The target was human Death domain-associated protein 6.

Target sequence: GPLGSGKKCYKLENEKLFEEFLELCKMQTADHPEVVPFLYNRQQRAHSLFLASAEFCNILSRVLSRARSRPAKLYVYINELCTVLKAHSAKKKLN

Starting antibody Fv, numbered sequentially along each chain (H: heavy, L: light; target residues take no prefix): VH: QVQLQESGPGLVKPSETLSLTCTVSGGSITNKNVAWTWIRQSPGKGLEWIGHIIYGIGTSYNPSLKSRLTISIDTSKTQFSLKLSSVTAADTAIYYCVRDDLQIDTAIWGQGTMVTVSS VL: DIQMTQSPSSLSASVGDRVTITCQASQDIKKSLNWYQQKPGKAPKLLIYDATNLATGVPSRFSGSGSGTDFTFTISSLQPEDIATYFCQHLSSNRSAFGGGTKVEIK

Co-folded model of the target and the binder:
């Protein structure tokens, strides 16, 4: 498969980590309710291979850990995650 | 080297709107990892965070001031501004604009501007 | 909202003394606390970010420690140029609050 022989699939773990990050955002971006739907939309548009990858697992784990310990930098981590998801978009750009 | 300079009237009458502008030179105002911040300082209340704006995301305001407060960015002039309506003597303070860079953990402050609310 | 209680409100010490200032947060703020120095007539200057990290260009005699609710700022050997008021600041993604400040004077 796309992950290659012997590579571990992280699809379920990544879904859990991403949901944990969204819950953190719901609590901490109440002034900007569009943030959570925006992040979800980016995730829904990303390649399934990336969403199941160890690379995404490492990114999510780091971003979540940092966001929990450094609340003031939450938007830095949101912007980082948005950039990563945009770079792995599965769909043609819509005008 | 980013520099910030506050400008606006030093004297405002009670019940009027205080309006200040911070001019940003030597850098971009469209960085999404920067909180463009207003902070004030008075003898009675010390340092008080007023609020901030992050380009592309929006504003967050001190709840005690929120009903009277507007912070905005003007990208064409590389400025951000503060409007505080219905001022009283309690709003007399030194007002600072601040570039709070959340990515690299730096803060650049303007020199401050004194605003007095008086008849 | 999070309240920051800073103590003492003022202190007087001799050149070379160790100076300690504390801040207490009304709830757990992890390490989201900065320390600022303000010299008379000047804007505040960031000294410590995220409770323990020395800002660029700040002398090593300044340090910060703590996490959760209790935070300490230390000047290991007070210098004449350290006459200033010091403030702690809590930050989150959408709120910020300052401590009441500590005025440091030389005896």
């Amino acid at each position: 498969g796309p992950l290659g022989s012997g590579k571990k699939c992280y699809k379920l773990e990544n879904e859990k980590l991403f949901e944990e990050f969204l819950e953190l955002c719901k609590m901490q971006t109440a002034d900007h309710p569009e943030v959570v739907p925006f992040l979800y939309n980016r995730q829904q548009r990303a390649h399934s291979l990336f969403l199941a990858s160890a690379e995404f697992c490492n990114i999510l784990s780091r971003v979540l850990s940092r966001a929990r310990s450094r609340p003031a930098k939450l938007y830095v981590y949101i912007n980082e995650l948005c950039t990563v998801l945009k770079a792995h978009s599965a769909k043609k750009k819509l005008n | 080297q980013v520099q910030l300079q506050e400008s606006g009237p030093g004297l405002v009458k009670p019940s009027e709107t205080l309006s200040l502008t911070c001019t940003v030179s030597g850098g971009s105002i469209t960085n999404k990892n920067v909180a463009w911040t207003w902070i004030r300082q008075s003898p009675g209340k010390g340092l008080e965070w007023i609020g901030h704006i992050i380009y592309g995301i929006g504003t967050s305001y001190n709840p005690s001031l929120k009903s009277r407060l507007t912070i905005s960015i003007d990208t064409s002039k590389t400025q951000f501004s503060l409007k505080l309506s219905s001022v009283t003597a309690a709003d007399t303070a030194i007002y600072y604009c601040v570039r709070d860079d959340l990515q690299i953990d730096t803060a650049i402050w303007g020199q401050g501007t004194m605003v007095t609310v008086s008849s | 909202d999070i309240q920051m209680t800073q103590s003492p409100s003022s202190l007087s010490a001799s050149v070379g003394d160790r100076v300690t200032i504390t801040c207490q947060a009304s709830q757990d703020i992890k390490k989201s606390l900065n320390w600022y120095q303000q010299k008379p007539g000047k804007a505040p200057k960031l000294l410590i970010y995220d409770a323990t990290n020395l800002a660029t260009g700040v002398p090593s005699r300044f340090s910060g420690s703590g996490s959760g609710t209790d935070f300490t700022f230390t000047i290991s050997s007070l210098q004449p140029e350290d006459i200033a008021t010091y403030f702690c600041q809590h930050l989150s993604s959408n709120r910020s609050a300052f401590g009441g400040g500590t005025k440091v004077e030389i005896k």

Every structure and binding effect described here was predicted by computation rather than measured.

## H:N33F

Benchmarked against the starting design, which served as the first template, the H:N33F variant ranked far lower for predicted binding. In CDR-H1, H:Asn33 had rested against the target's Val76 and hydrogen-bonded to Asn79. Phenylalanine is bulkier and its side chain cannot make that bond, which may be the reason, but the variant gave no reliable pose to inspect.

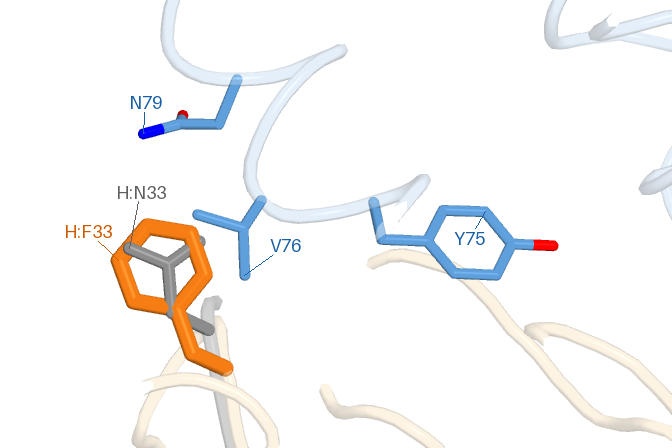
H:N33F near Tyr75, Val76 and Asn79, with the old side chain in gray, the new one in orange and target residues in blue. Only one of the repeated predictions is pictured each time, with dashes for its possible hydrogen bonds; the text follows the consensus of the predictions, so the two can differ.

## H:T59A

With H:T59A applied, predicted binding was enhanced. This CDR-H2 residue hydrogen-bonded to His32 through its backbone, so the bond survived the shorter side chain. Next door, H:Ser60 gained its own hydrogen bond to His32, suggesting that alanine let the loop settle more comfortably against the histidine. This variant became the template.

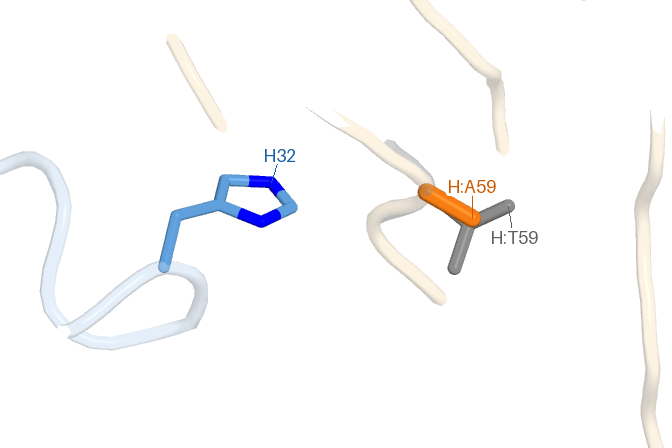
H:T59A beside the target's His32.

## H:I54L + H:G58L

H:I54L + H:G58L was a predicted setback. In CDR-H2, H:Leu54 leaned on Tyr75 as isoleucine had. Where H:Gly58 had only brushed His32, leucine made a backbone hydrogen bond to it and pressed against both His32 and Glu34. Elsewhere, H:Ser60 lost its bond to Asp31 and H:Gln103 its packing against Val76. The new contacts may have come at the expense of overall fit, though neither replacement was tested alone.

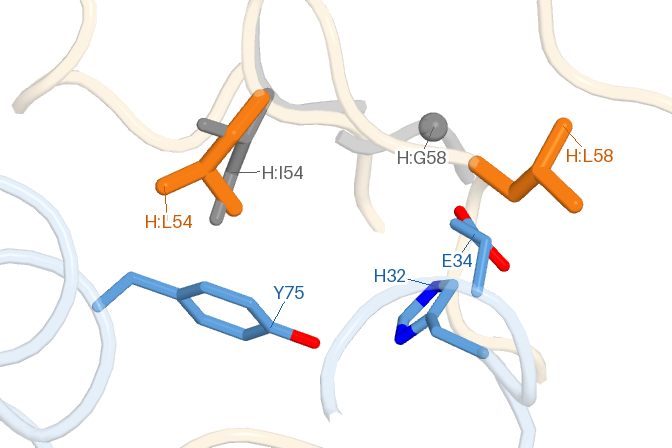
H:I54L + H:G58L with the target's His32, Glu34 and Tyr75.

## H:L102F

The H:L102F variant ranked below the template for predicted binding. In CDR-H3, H:Leu102 had made a backbone hydrogen bond to Lys73, whereas phenylalanine merely grazed Ala72, Lys73 and Val76. H:Gln103 lost its hold on Lys73 and Val76, and H:Ser60 its bond to Asp31. The rigid ring probably displaced the loop, and new contacts from L:Ser92 and L:Ser93 to Ala72 did not compensate.

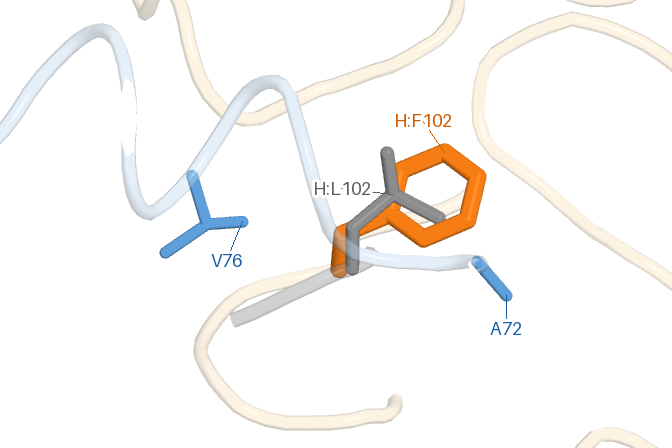
H:L102F near the target's Ala72 and Val76.

## H:S60N

With H:S60N in place, modelled binding was roughly maintained. In CDR-H2, serine had hydrogen-bonded to both Asp31 and His32, while asparagine, also small and polar, kept only the His32 bond. The link to Asp31 therefore seemed to contribute little. The template kept its serine.

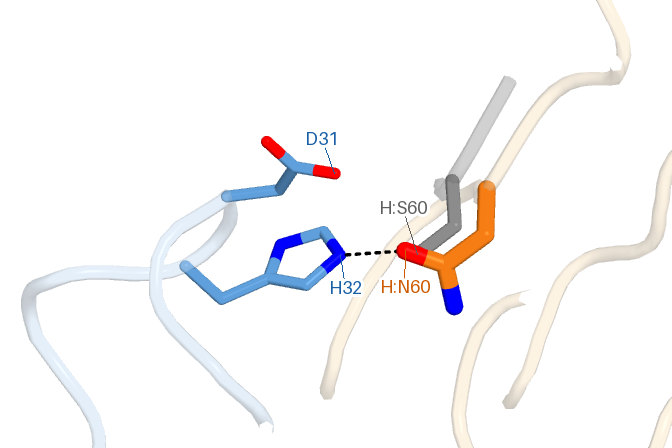
H:S60N with the target's Asp31 and His32.

## L:L91G

L:L91G was computed to be a large setback. In the template, this CDR-L3 leucine made only glancing contact with Ala72, as did the glycine that replaced it. The H:Ser60 bond to Asp31 disappeared, but that had already looked dispensable, so the contacts did not explain the drop. Leucine may have supported the loop's shape in a way that flexible glycine could not.

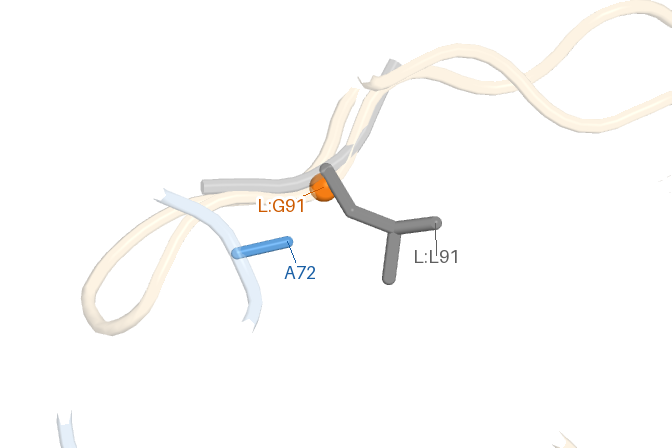
L:L91G beside the target's Ala72.

## H:Q103D

Set against the template, H:Q103D ranked far lower for predicted binding. Aspartate still sat against Val76, but the backbone hydrogen bonds from H:103 and H:Leu102 to Lys73 vanished, along with the H:Ser60 bond to Asp31. An acid near a lysine can look attractive, yet aspartate holds its charge close to the main chain, where it may have disturbed CDR-H3.

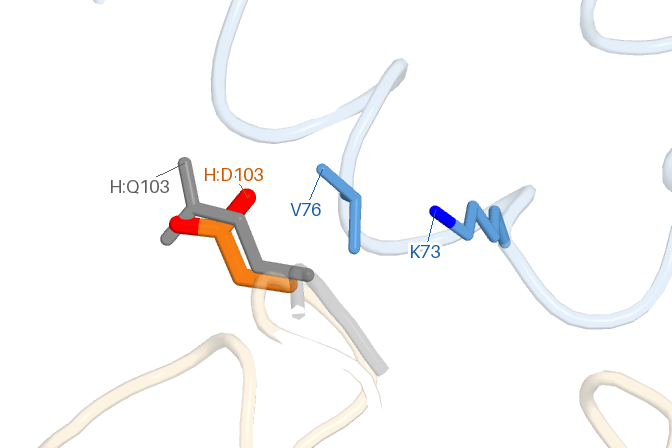
H:Q103D with the target's Lys73 and Val76.

## H:A59T + L:S92D

With H:A59T + L:S92D applied, predicted binding was sharply reduced, and no dependable pose emerged. H:Ala59 had bonded to His32 through its backbone, while L:Ser92 in CDR-L3 had skimmed Pro71 and Ala72. Because H:A59T simply restored the starting residue, which had supported a defined interface, L:S92D was the likelier cause of the lost pose. A charge may have been poorly accommodated beside those nonpolar residues.

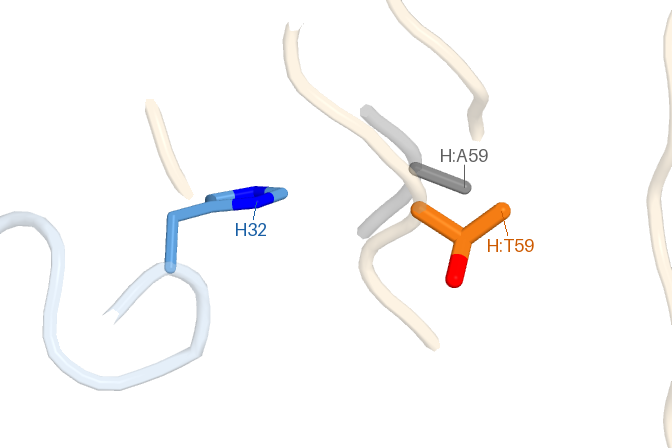
H:A59T next to the target's His32.

## H:Q103E

H:Q103E was predicted to be a wash. Glutamate preserved both the backbone hydrogen bond to Lys73 and the packing against Val76. Since it has aspartate's charge but glutamine's length, this CDR-H3 position apparently cared more about reach than charge. Glutamine stayed in the template.

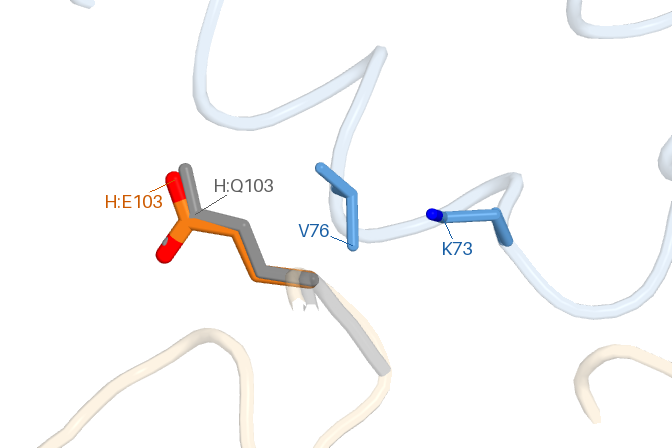
H:Q103E with the target's Lys73 and Val76.

## L:N94Y

Compared with the template, the L:N94Y variant ranked lower for modelled binding. In CDR-L3, asparagine had lain at the fringe of Gln28 and Asp31, and the larger tyrosine packed against Gln28. Asp31 gained a salt bridge to H:Lys66 and lost its hydrogen bond to H:Ser60. That looked like a reasonable trade, leaving the decline unexplained.

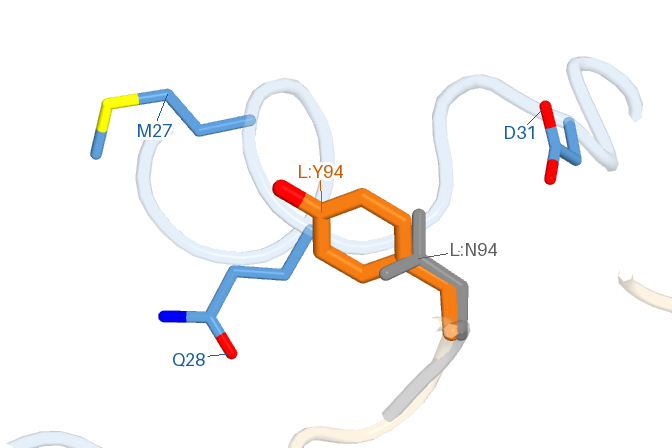
L:N94Y near the target's Met27, Gln28 and Asp31.

## H:S60T + L:N94G

With H:S60T + L:N94G, expected binding fell steeply. H:Thr60 kept the bond to His32 but packed against Asp31 instead of bonding to it, and L:Gly94 only grazed Gln28 and Tyr75. Although L:Ser32 gained a bond to the Ala72 backbone, L:Ser93 lost its bond to the Gln28 backbone and its packing against Leu74 and Tyr75. Glycine may have loosened CDR-L3, but the two replacements' effects could not be separated.

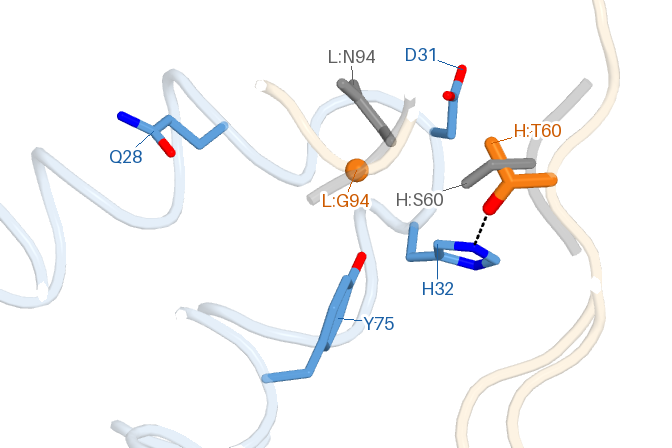
H:S60T + L:N94G with the target's Gln28, Asp31, His32 and Tyr75.

## L:S32D + L:S93I

L:S32D + L:S93I was a predicted improvement. In CDR-L1, L:Ser32 had hardly reached Pro71 and Ala72, whereas aspartate nestled against Ala72 and hydrogen-bonded to its backbone. In CDR-L3, L:Ile93 gave up serine's bond to the Gln28 backbone but packed against Gln28 and Ala72 as well as Leu74 and Tyr75.

A carboxylate is a good partner for a backbone NH, and a branched hydrocarbon suits a largely nonpolar patch. Together they apparently outweighed the lost bonds from H:Ser60 to Asp31 and from H:Gln103 to Lys73. Both replacements joined H:T59A in the template.

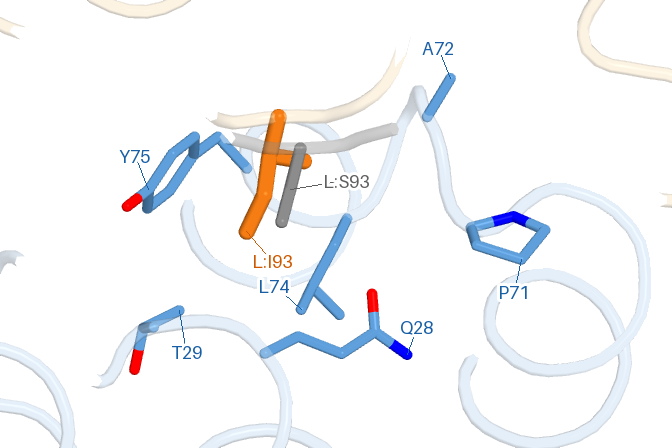
L:S93I among the target's Gln28, Ala72, Leu74 and Tyr75.

## H:Q103S + L:D32A

Benchmarked against the new template, H:Q103S + L:D32A ranked far lower for predicted binding. H:Ser103 only brushed Lys73 and the Val76 that glutamine had leaned on. L:Ala32 lost aspartate's grip on Ala72 and made no lasting target contact, and L:Lys30 no longer packed against Pro71. Both side chains had been shortened, and either or both could have caused the drop.

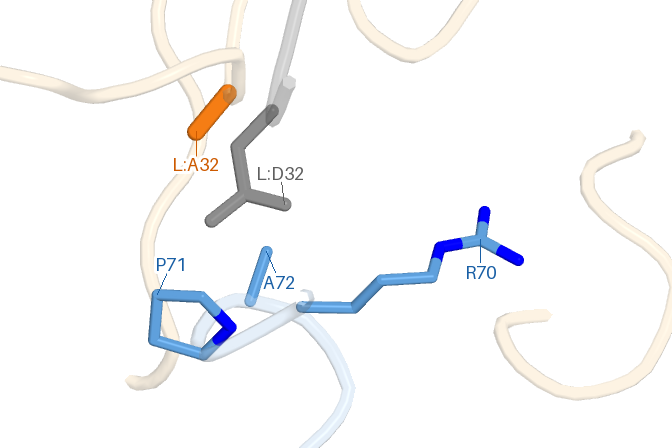
L:D32A near the target's Arg70, Pro71 and Ala72.

## H:I57L + H:D105A

With H:I57L + H:D105A applied, computed binding was greatly reduced. In CDR-H2, H:Leu57 retained isoleucine's backbone bond to His32 and its packing against His32 and Tyr75. In CDR-H3, H:Ala105 lost the salt bridge to Lys73. H:Lys32 gained packing against Asn79, but H:Ala59 let go of His32 and L:Ile93 of Ala72. The missing charge pair was a plausible cause, although no variant isolated it.

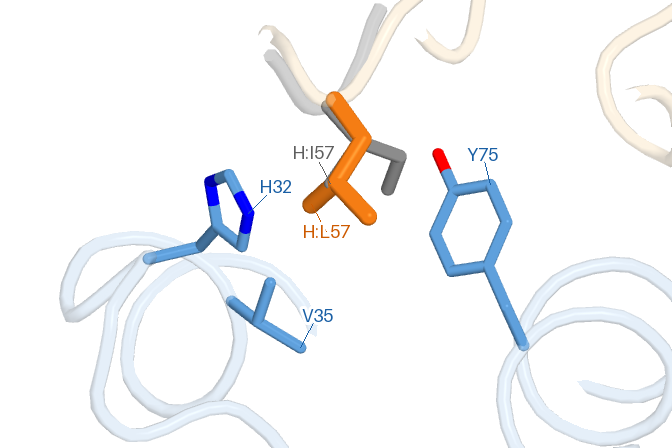
H:I57L with the target's His32, Val35 and Tyr75.

## H:L102V + L:D32W

H:L102V + L:D32W was modelled as a major setback, and the complex could not be placed with confidence. In this template, H:Leu102 had only light contact with Ala72, Lys73 and Val76, while L:Asp32 bonded to the Ala72 backbone. Tryptophan may have crowded that spot, or valine, which branches near the main chain, may have reshaped CDR-H3.

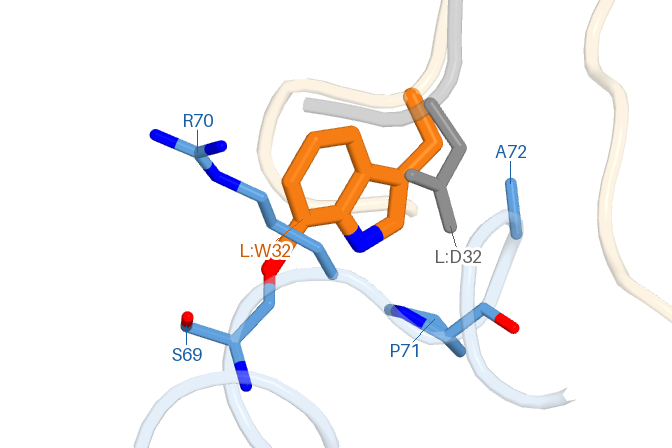
L:D32W near the target's Ser69, Arg70, Pro71 and Ala72.

## H:L102P + L:L91A

The H:L102P + L:L91A variant ranked far below the template for predicted binding and gave no trustworthy pose. Both leucines had sat loosely beside Ala72, so direct contacts offered little explanation. Proline restricts the backbone and alanine removes hydrophobic bulk, so either could have altered its CDR3 loop, in keeping with the earlier single replacements at these positions.

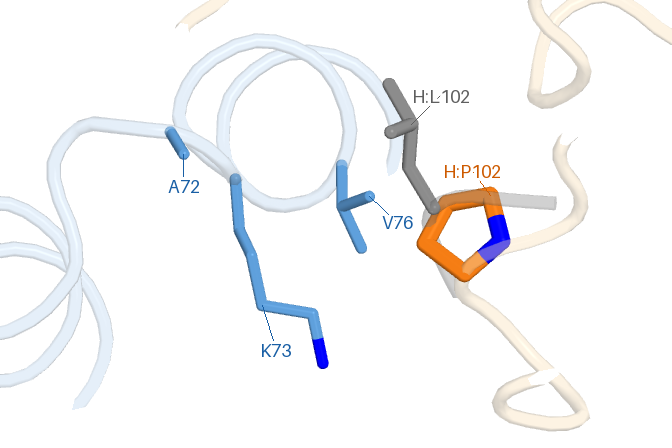
H:L102P laid onto the template's pose, with the target's Ala72, Lys73 and Val76.

## The resulting design

The best design overall carried H:T59A + L:S32D + L:S93I. It ranked far above the starting antibody for predicted binding, with a confidently modelled interface.

Final sequence: VH: QVQLQESGPGLVKPSETLSLTCTVSGGSITNKNVAWTWIRQSPGKGLEWIGHIIYGIGASYNPSLKSRLTISIDTSKTQFSLKLSSVTAADTAIYYCVRDDLQIDTAIWGQGTMVTVSS VL: DIQMTQSPSSLSASVGDRVTITCQASQDIKKDLNWYQQKPGKAPKLLIYDATNLATGVPSRFSGSGSGTDFTFTISSLQPEDIATYFCQHLSINRSAFGGGTKVEIK

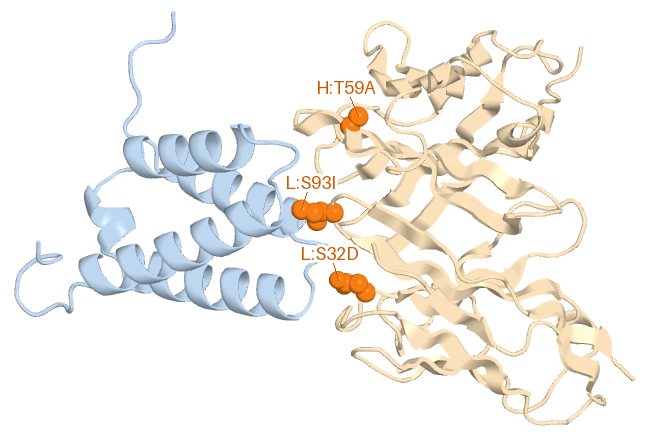
The whole final complex, with the target in pale blue, the binder in pale orange and the side chains changed by H:T59A + L:S32D + L:S93I as orange spheres.

## What this target wants from a binder

The predictions favored a binder that covered the target from Arg70 to Asn79 while also holding His32. Hydrophobic side chains at H:54, H:57 and L:93 gathered around Tyr75, and the acidic H:Asp105 and L:Asp50 paired with Lys73 and Arg70. The compact, polar H:Asn33 served both Val76 and Asn79. The preferred changes were a small alanine at H:59 and, as a pair, an aspartate at L:32 to bond with the Ala72 backbone and an isoleucine at L:93 to cover the adjacent nonpolar patch.

The predictions also favored a side chain of glutamine's length at H:103, and keeping H:Leu102, L:Leu91 and L:Asn94 despite their faint contacts. They disfavored the aromatic rings tried at H:33, H:102 and L:94, glycine at L:91, and aspartate at H:103 and probably L:92. Extra contacts did not reliably improve modelled binding, and residues that scarcely met the target were often costly to replace.